The surface we are looking at belongs to HigB, a bacterial endoribonuclease. The binder covers a largely helical patch and the loops beside it, where aromatic and aliphatic side chains lie among several aspartates and an arginine.

Here is the target's sequence: MAFAKIKHRGLKEVFIKGRSSRIGYQYQANATRILDFLDVIHELEDCNGYRDFHSLKGNRKGQYAMSVSGNYRIVFTYRDGDVTIEDFADYH

And here is our starting design, a minibinder of 88 residues: SPVEEFIKALEELQKAKTIEEMKEKLKKVYEKVKKLEKEKRFQTVVSAEKERLPLLKYLIKKGKIKLAKRLIEKILELARKQIEEAKQ

Backbone model:
Amino acid sequence: MAFAKIKHRGLKEVFIKGRSSRIGYQYQANATRILDFLDVIHELEDCNGYRDFHSLKGNRKGQYAMSVSGNYRIVFTYRDGDVTIEDFADYH
Amino acid sequence: SPVEEFIKALEELQKAKTIEEMKEKLKKVYEKVKKLEKEKRFQTVVSAEKERLPLLKYLIKKGKIKLAKRLIEKILELARKQIEEAKQ
């Protein structure tokens, strides 16, 4: 498994099982795509240009986000080649 | 067999060195998936692999060769494992 940890239960279920009752149906395909992408990156710069990848500010400084759909984002950290999935969050 | 053709198509895609070659070989993979899709006993294999092909297409379209190759390796490894399990 390429992820150091998946801290969100719904995203963990989506990654392992392909679906989760904890993630709205409309987000699951995109969430799966993002997780598969993050599973294969070699370096953080691989994320450039994919799903509005960007650094977060303030309370989430040191974290990154990718757009799932609408206002929902997958939040992750990257350290020493390892990705940790931190959250699935609505940014409004 | 459709399964062997699918694996061979993935192996040929893995050998591709240019974006143009990857696009051509990916087209062959899609053709083999479509044939394999007709076989009820391979529906689990088809479902699992179809989830990853759109991402692979995206990576190839964007010229992300290194990432595309890593995803192909993942797809091929999973496909071989699933086929081996289906034989048992």

The binder meets this patch with its helices 3 and 4. Every replacement is made in the binder, and each variant is compared with the best design so far, which we call the reference. The structures and binding effects are all model predictions, so experiments might show something different.

## Variant 1: Lys69→Asn

We begin on helix 4, where Lys69 has no steady contact with the target. The Lys69→Asn change seems to do nothing to predicted binding, and the starting design remains the reference. Asparagine makes no lasting contact either, which probably explains the indifference.

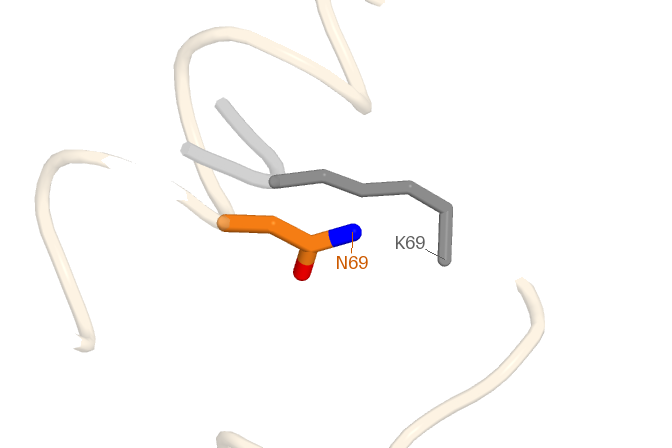
Lys69→Asn, with the old side chain gray and the new one orange; target residues are blue in close-ups, but none is near enough to appear here. The close-ups each come from a single predicted structure, whose polar contacts are dashed; the text counts only contacts that most of the models share.

## Variant 2: Leu67→Gln

Leu67, also on helix 4, rests against the target's Ile41 and Asp46, and we give it a polar replacement. Against the reference, Leu67→Gln likely loses on predicted binding. The binder can no longer be placed with confidence, so we have no new contacts to read. An amide is presumably a poor partner for the target's nonpolar isoleucine.

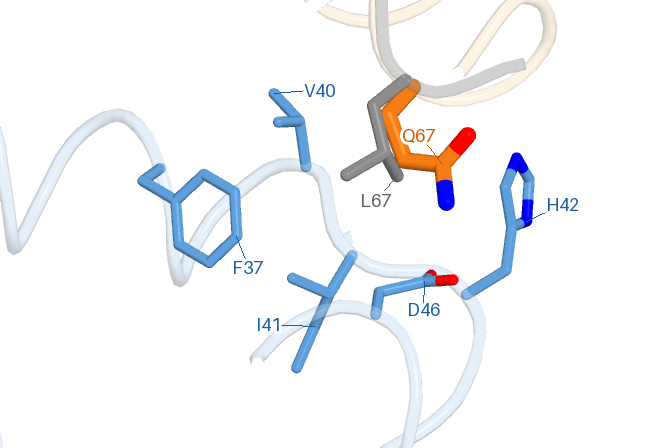
Leu67→Gln among the target's Phe37, Val40, Ile41, His42 and Asp46.

## Variant 3: Leu55→Arg

Over on helix 3, Leu55 lies against the target's Asp36, Phe37 and Tyr50. With Leu55→Arg, predicted target engagement falls below the reference. No reliable bound arrangement emerges. You might expect arginine to pair with the aspartate, but the cost of burying a long, charged side chain beside the aromatic rings may outweigh that attraction.

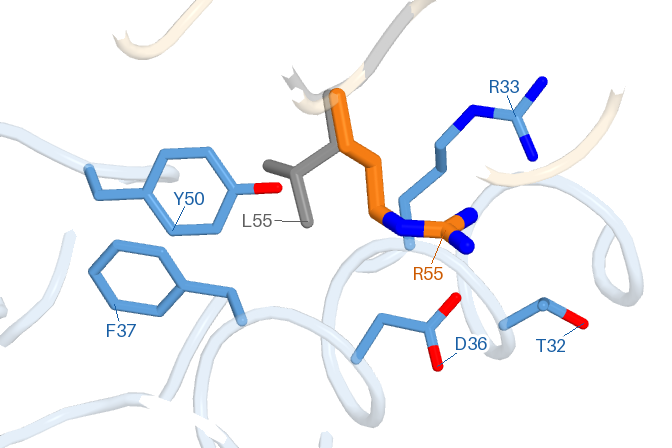
Leu55→Arg laid onto the reference's pose, with the target's Arg33, Asp36, Phe37 and Tyr50.

## Variant 4: Tyr58→Arg

One turn along helix 3, Tyr58 leans on the target's Tyr50. The Tyr58→Arg change seems to hurt predicted binding. The binder's position becomes uncertain. Arginine can stack on aromatic rings, but here it seems an inadequate substitute for the broad, rigid face of a tyrosine.

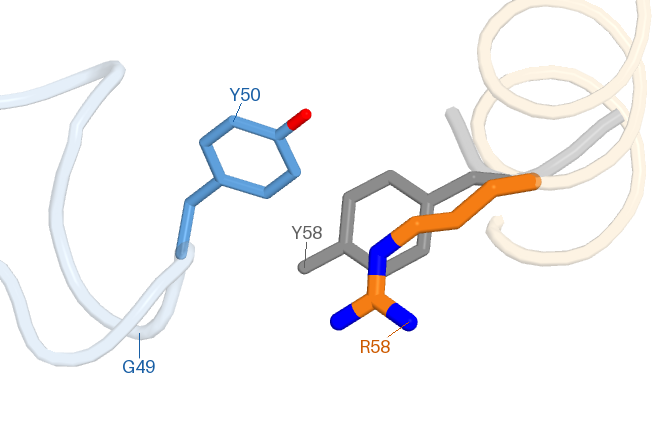
Tyr58→Arg beside the target's Gly49 and Tyr50.

## Variant 5: Leu55→Phe

What about a larger nonpolar residue where Leu55 meets the target's Asp36, Phe37 and Tyr50? Compared with the reference, Leu55→Phe likely loses on modelled binding. The complex is too uncertain to inspect, but the result suggests that shape matters along with hydrophobicity: a rigid ring may not fit the space that leucine fills.

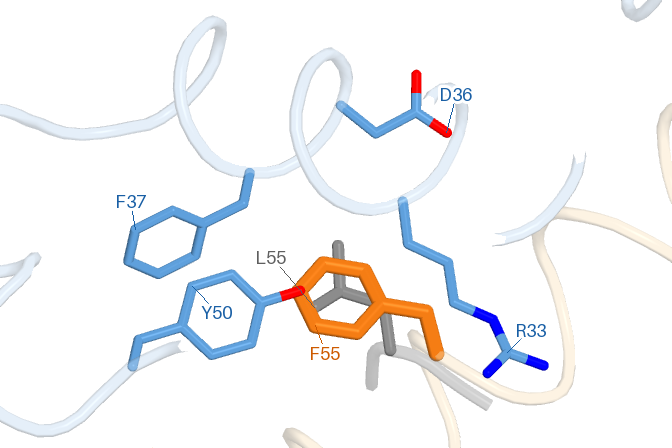
Leu55→Phe with the target's Arg33, Asp36, Phe37 and Tyr50.

## Variant 6: Leu71→Glu

Leu71, on helix 4, only grazes the target's Val40. The predicted effect of Leu71→Glu is weaker engagement than the reference. We get no trustworthy placement of the binder. Glutamate would bring a negative charge near that valine and the target's Asp36, so even a light contact may be a costly place for the charge.

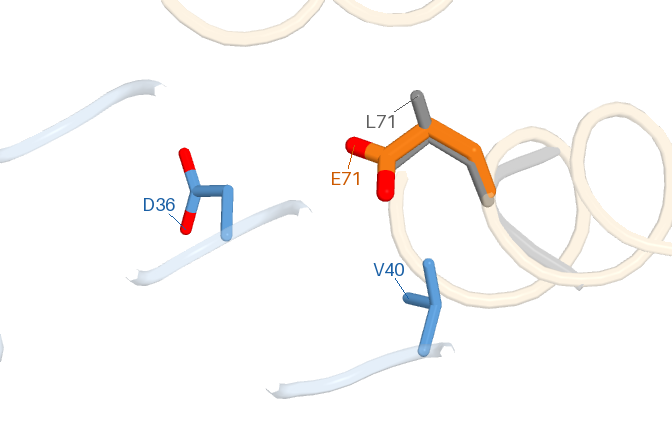
Leu71→Glu superimposed on the reference's pose, near the target's Asp36 and Val40.

## Variant 7: Glu51→Tyr

Glu51, on helix 3, forms a salt bridge with the target's Arg33 and hydrogen-bonds to it through the binder's backbone. The Glu51→Tyr change seems to leave predicted binding about the same, so we keep the reference. Tyrosine gives up those links and settles against the target's Ala29 and Thr32. Either the new packing offsets the loss, or the salt bridge is worth little.

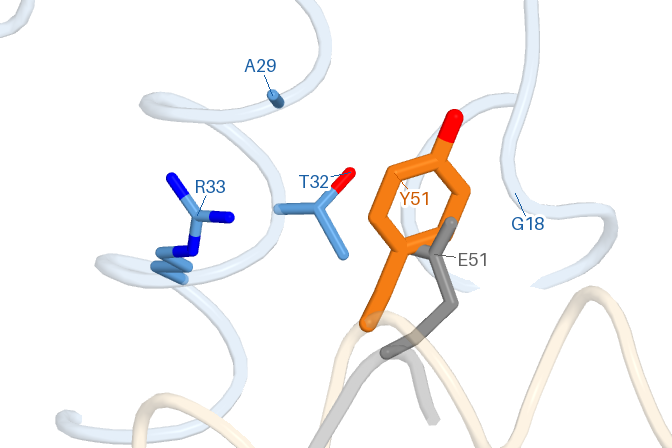
Glu51→Tyr with the target's Gly18, Ala29, Thr32 and Arg33.

## Variant 8: Arg70→Gln

From helix 4, Arg70 lies against the target's Val40 and hydrogen-bonds to the backbone of Val40 and Ile41. Against the reference, Arg70→Gln likely comes out behind on predicted binding. How this variant would sit is unresolved. Glutamine can donate hydrogen bonds too, but it is shorter and neutral, and may not reach the same backbone oxygens.

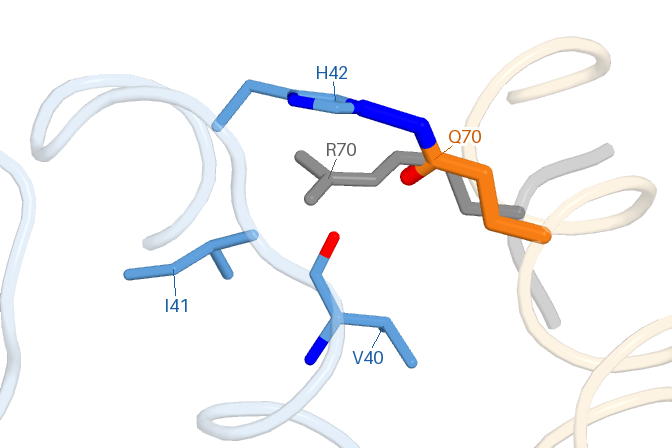
Arg70→Gln next to the target's Val40, Ile41 and His42.

## Variant 9: Leu67→Phe

We return to Leu67, which touches the target's Ile41 and Asp46, and try an aromatic ring. For Leu67→Phe, computed engagement is reduced relative to the reference. There is no dependable structure to explain why. Since glutamine also fares worse here, the site may need a side chain that is nonpolar without being bulky and rigid.

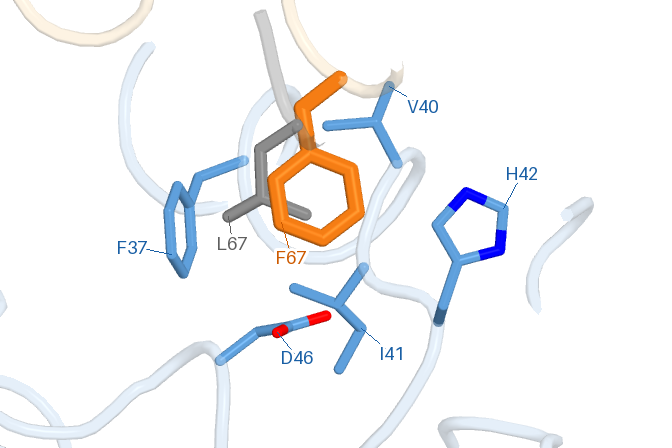
Leu67→Phe among the target's Phe37, Val40, Ile41, His42 and Asp46.

## Variant 10: Glu51→Ala

Now we trim Glu51, with its salt bridge and backbone hydrogen bond to the target's Arg33, down to a methyl group. The Glu51→Ala change seems to help predicted binding, and this variant becomes the reference.

Alanine just brushes the target's Thr32, while the binder's Lys74 gains packing against the target's Asp39. Together with the tyrosine result, this suggests that the salt bridge is dispensable. Alanine's small size and preference for helices may let the binder seat better, though the contacts alone do not establish that.

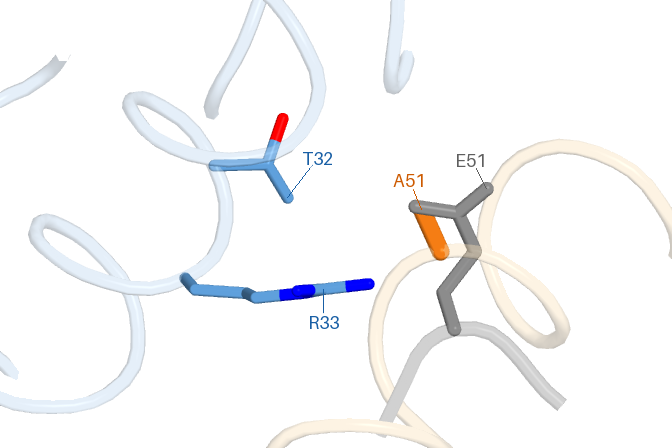
Glu51→Ala beside the target's Thr32 and Arg33.

## Variant 11: Leu59→Tyr

With Ala51 carried forward, we turn to Leu59 on helix 3, which presses on the target's Phe37. Against the new reference, Leu59→Tyr likely loses on predicted binding. The model finds no convincing way to seat the binder. Tyrosine may crowd the phenylalanine, or bury a hydroxyl that has no partner.

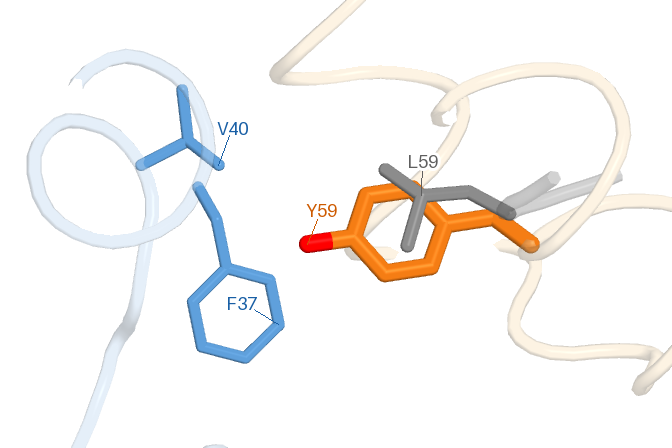
Leu59→Tyr with the target's Phe37 and Val40.

## Variant 12: Pro54→Asp

Pro54, on helix 3, sits against the target's Arg33, and Pro54→Asp offers that arginine an opposite charge. Predicted engagement is lower than for the reference. The aspartate does form a salt bridge with the arginine, but the proline's packing goes, as does that of the binder's Lys74 on the target's Asp39. An ion pair competing with water probably cannot repay those losses.

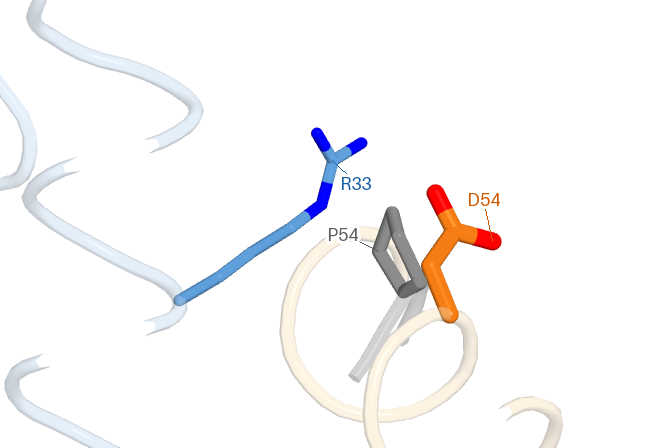
Pro54→Asp next to the target's Arg33.

## Variant 13: Arg52→Tyr

In the reference, Arg52 on helix 3 touches the target's Asp36, forms a salt bridge with it, and hydrogen-bonds to the backbone of the target's Phe15. The Arg52→Tyr change appears to hurt modelled binding. The bound geometry is uncertain, but removing the positive charge that faces the aspartate is a plausible cause.

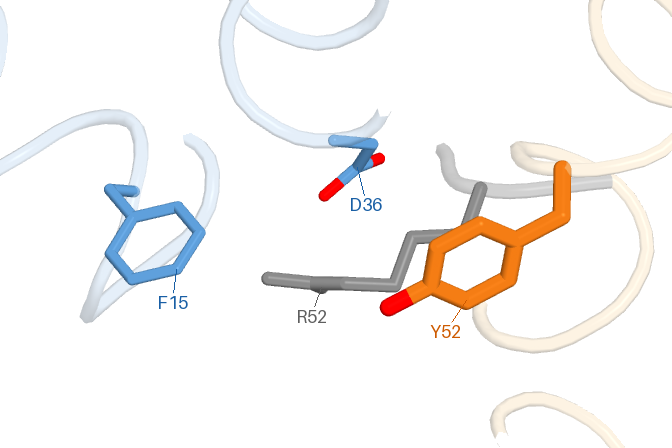
Arg52→Tyr with the target's Phe15 and Asp36.

## Variant 14: Leu67→Met

Leu67 currently contacts just Asp46 on the target, and we exchange it for an unbranched side chain. Against the reference, Leu67→Met likely wins on predicted binding, so we carry it forward alongside Ala51.

Methionine keeps that contact and also reaches the target's Phe37, Val40 and Ile41, although the binder's Arg70 loses its hydrogen bond to the Val40 backbone. Being less polar than glutamine and more flexible than leucine or phenylalanine, methionine can probably follow the contours of this hydrophobic patch more closely.

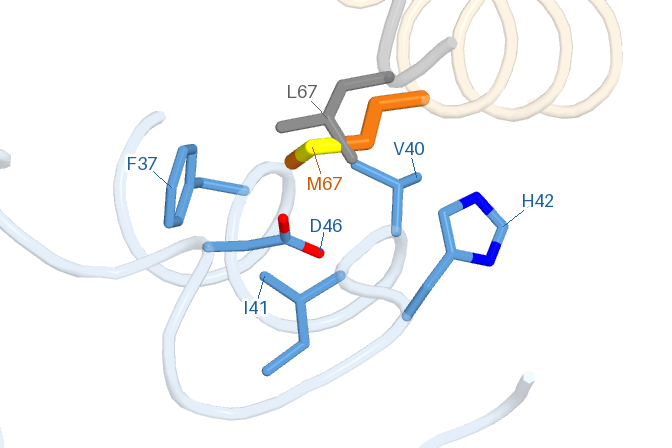
Leu67→Met among the target's Phe37, Val40, Ile41, His42 and Asp46.

## Variant 15: Lys74→Tyr

Lys74, on helix 4, lies along the target's Asp39 and Val40 and makes a salt bridge with the aspartate. With Lys74→Tyr, predicted engagement drops far below the reference. Tyrosine merely skims the target's Phe15, and a new hydrogen bond from the binder's Arg70 to the target's His42 does not make up the difference. Losing both the charge pair and the packing likely accounts for the large effect.

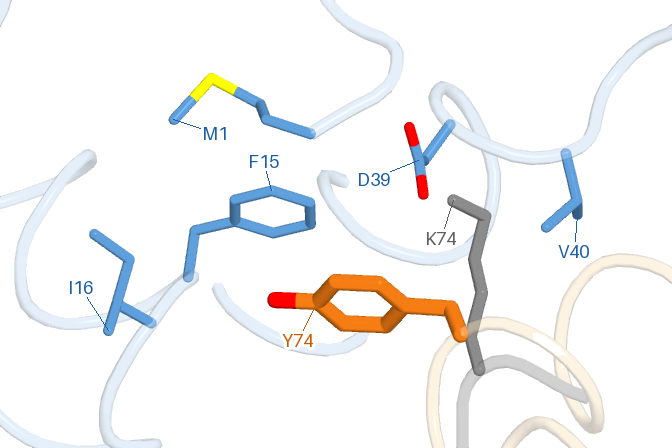
Lys74→Tyr with the target's Met1, Phe15, Ile16, Asp39 and Val40.

## Variant 16: Leu55→Asn

Leu55 still meets the target's Asp36, Phe37 and Tyr50, and asparagine offers a similar branched shape with a polar end. The Leu55→Asn change seems to hurt predicted binding.

Asparagine touches the target's Arg33 and hydrogen-bonds to its backbone and to the target's Tyr50. The backbone of the binder's Ala51 also gains a hydrogen bond to that arginine. These bonds largely replace ones made with water, so they probably return less than leucine gains by covering the target's Phe37.

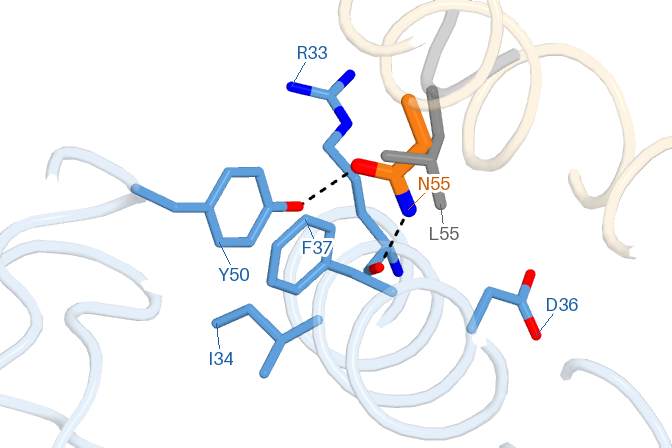
Leu55→Asn with the target's Arg33, Ile34, Asp36, Phe37 and Tyr50.

## Variant 17: Arg52→Lys

Arg52 now packs against the target's Asp36 and pairs with its charge. Arg52→Lys keeps the positive charge on a smaller group. Predicted engagement is greatly improved over the reference, and this variant takes its place.

Lysine retains the salt bridge without the packing, so the contacts do not explain a gain this large. Given the tyrosine result, the charge probably matters, and a compact amine may be easier to accommodate than arginine's broad guanidinium group.

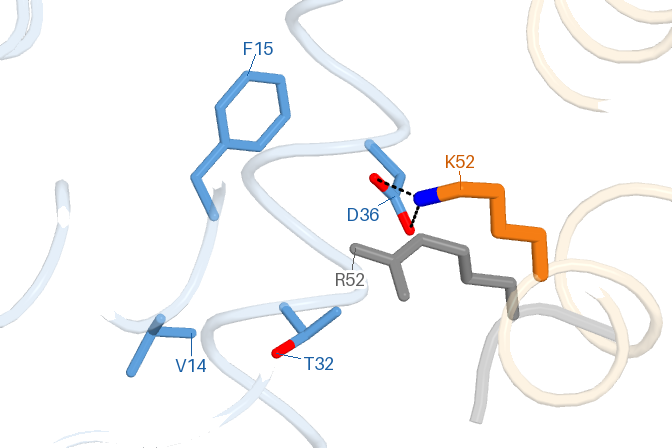
Arg52→Lys with the target's Val14, Phe15, Thr32 and Asp36.

## Variant 18: Leu55→Asn alongside Lys52

Does asparagine at position 55 behave differently with Lys52 in the binder? Here Leu55 rests on the target's Asp36 and Phe37. Against this reference, Leu55→Asn likely loses on predicted binding by a wide margin. Asparagine again touches the target's Arg33 and hydrogen-bonds to its backbone and to Tyr50, and again polar contacts seem a poor trade for leucine's nonpolar fit.

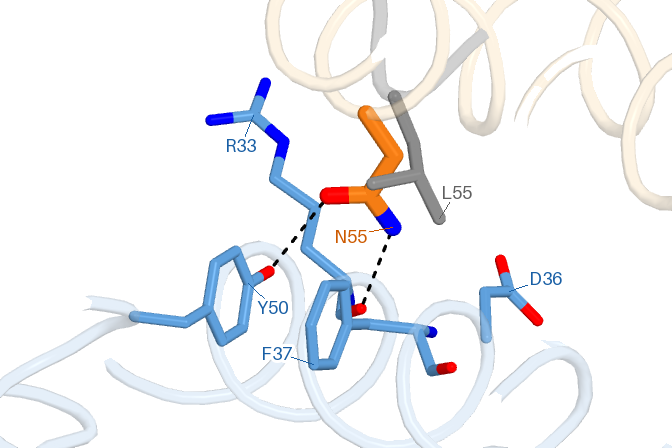
Leu55→Asn beside the target's Arg33, Asp36, Phe37 and Tyr50.

## What HigB wants from a binder

The best design overall is variant 17, carrying Glu51→Ala/Arg52→Lys/Leu67→Met. It is predicted to bind far better than the starting design, and its interface is modelled with confidence.

Here is its sequence: SPVEEFIKALEELQKAKTIEEMKEKLKKVYEKVKKLEKEKRFQTVVSAEKAKLPLLKYLIKKGKIKMAKRLIEKILELARKQIEEAKQ

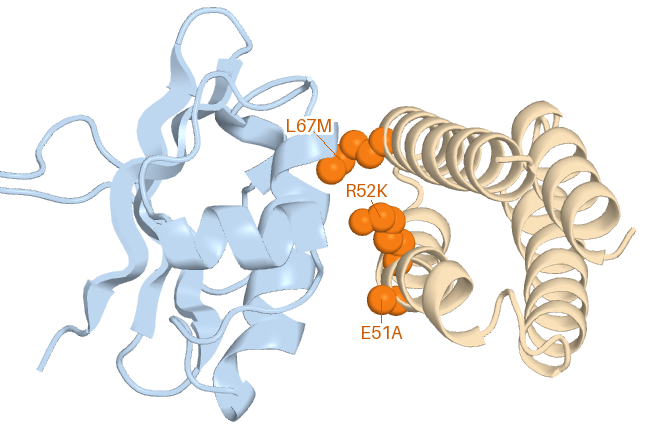
The whole final complex, with the target pale blue, the binder pale orange and the side chains from Glu51→Ala/Arg52→Lys/Leu67→Met as orange spheres.

The predictions favor a closely fitted nonpolar center. The binder's Leu55 and Leu59 cover the target's Phe37, and a flexible Met67 spans the target's Phe37, Val40, Ile41 and Asp46. Around them, the binder's Pro54, Tyr58 and Leu71 rest on the target's Arg33, Tyr50 and Val40, respectively.

They also favor positive charges facing the target's Asp36 and Asp39, supplied by the binder's Lys52 and Lys74, with lysine much preferred to arginine at 52. Binder position 70 suits a long hydrogen-bond donor, arginine, which reaches the backbone of the target's Ile41 and joins the binder's Lys66 against the target's His42. At binder position 51, a small alanine does best of the residues tried.

What the predictions tell us to avoid, in the binder, is aromatic bulk at 55, 59 or 67, tyrosine in place of the charges at 52 and 74, and polar or charged replacements for the packing residues at 54, 55, 58, 67 and 71, even when they bring a new hydrogen bond or salt bridge.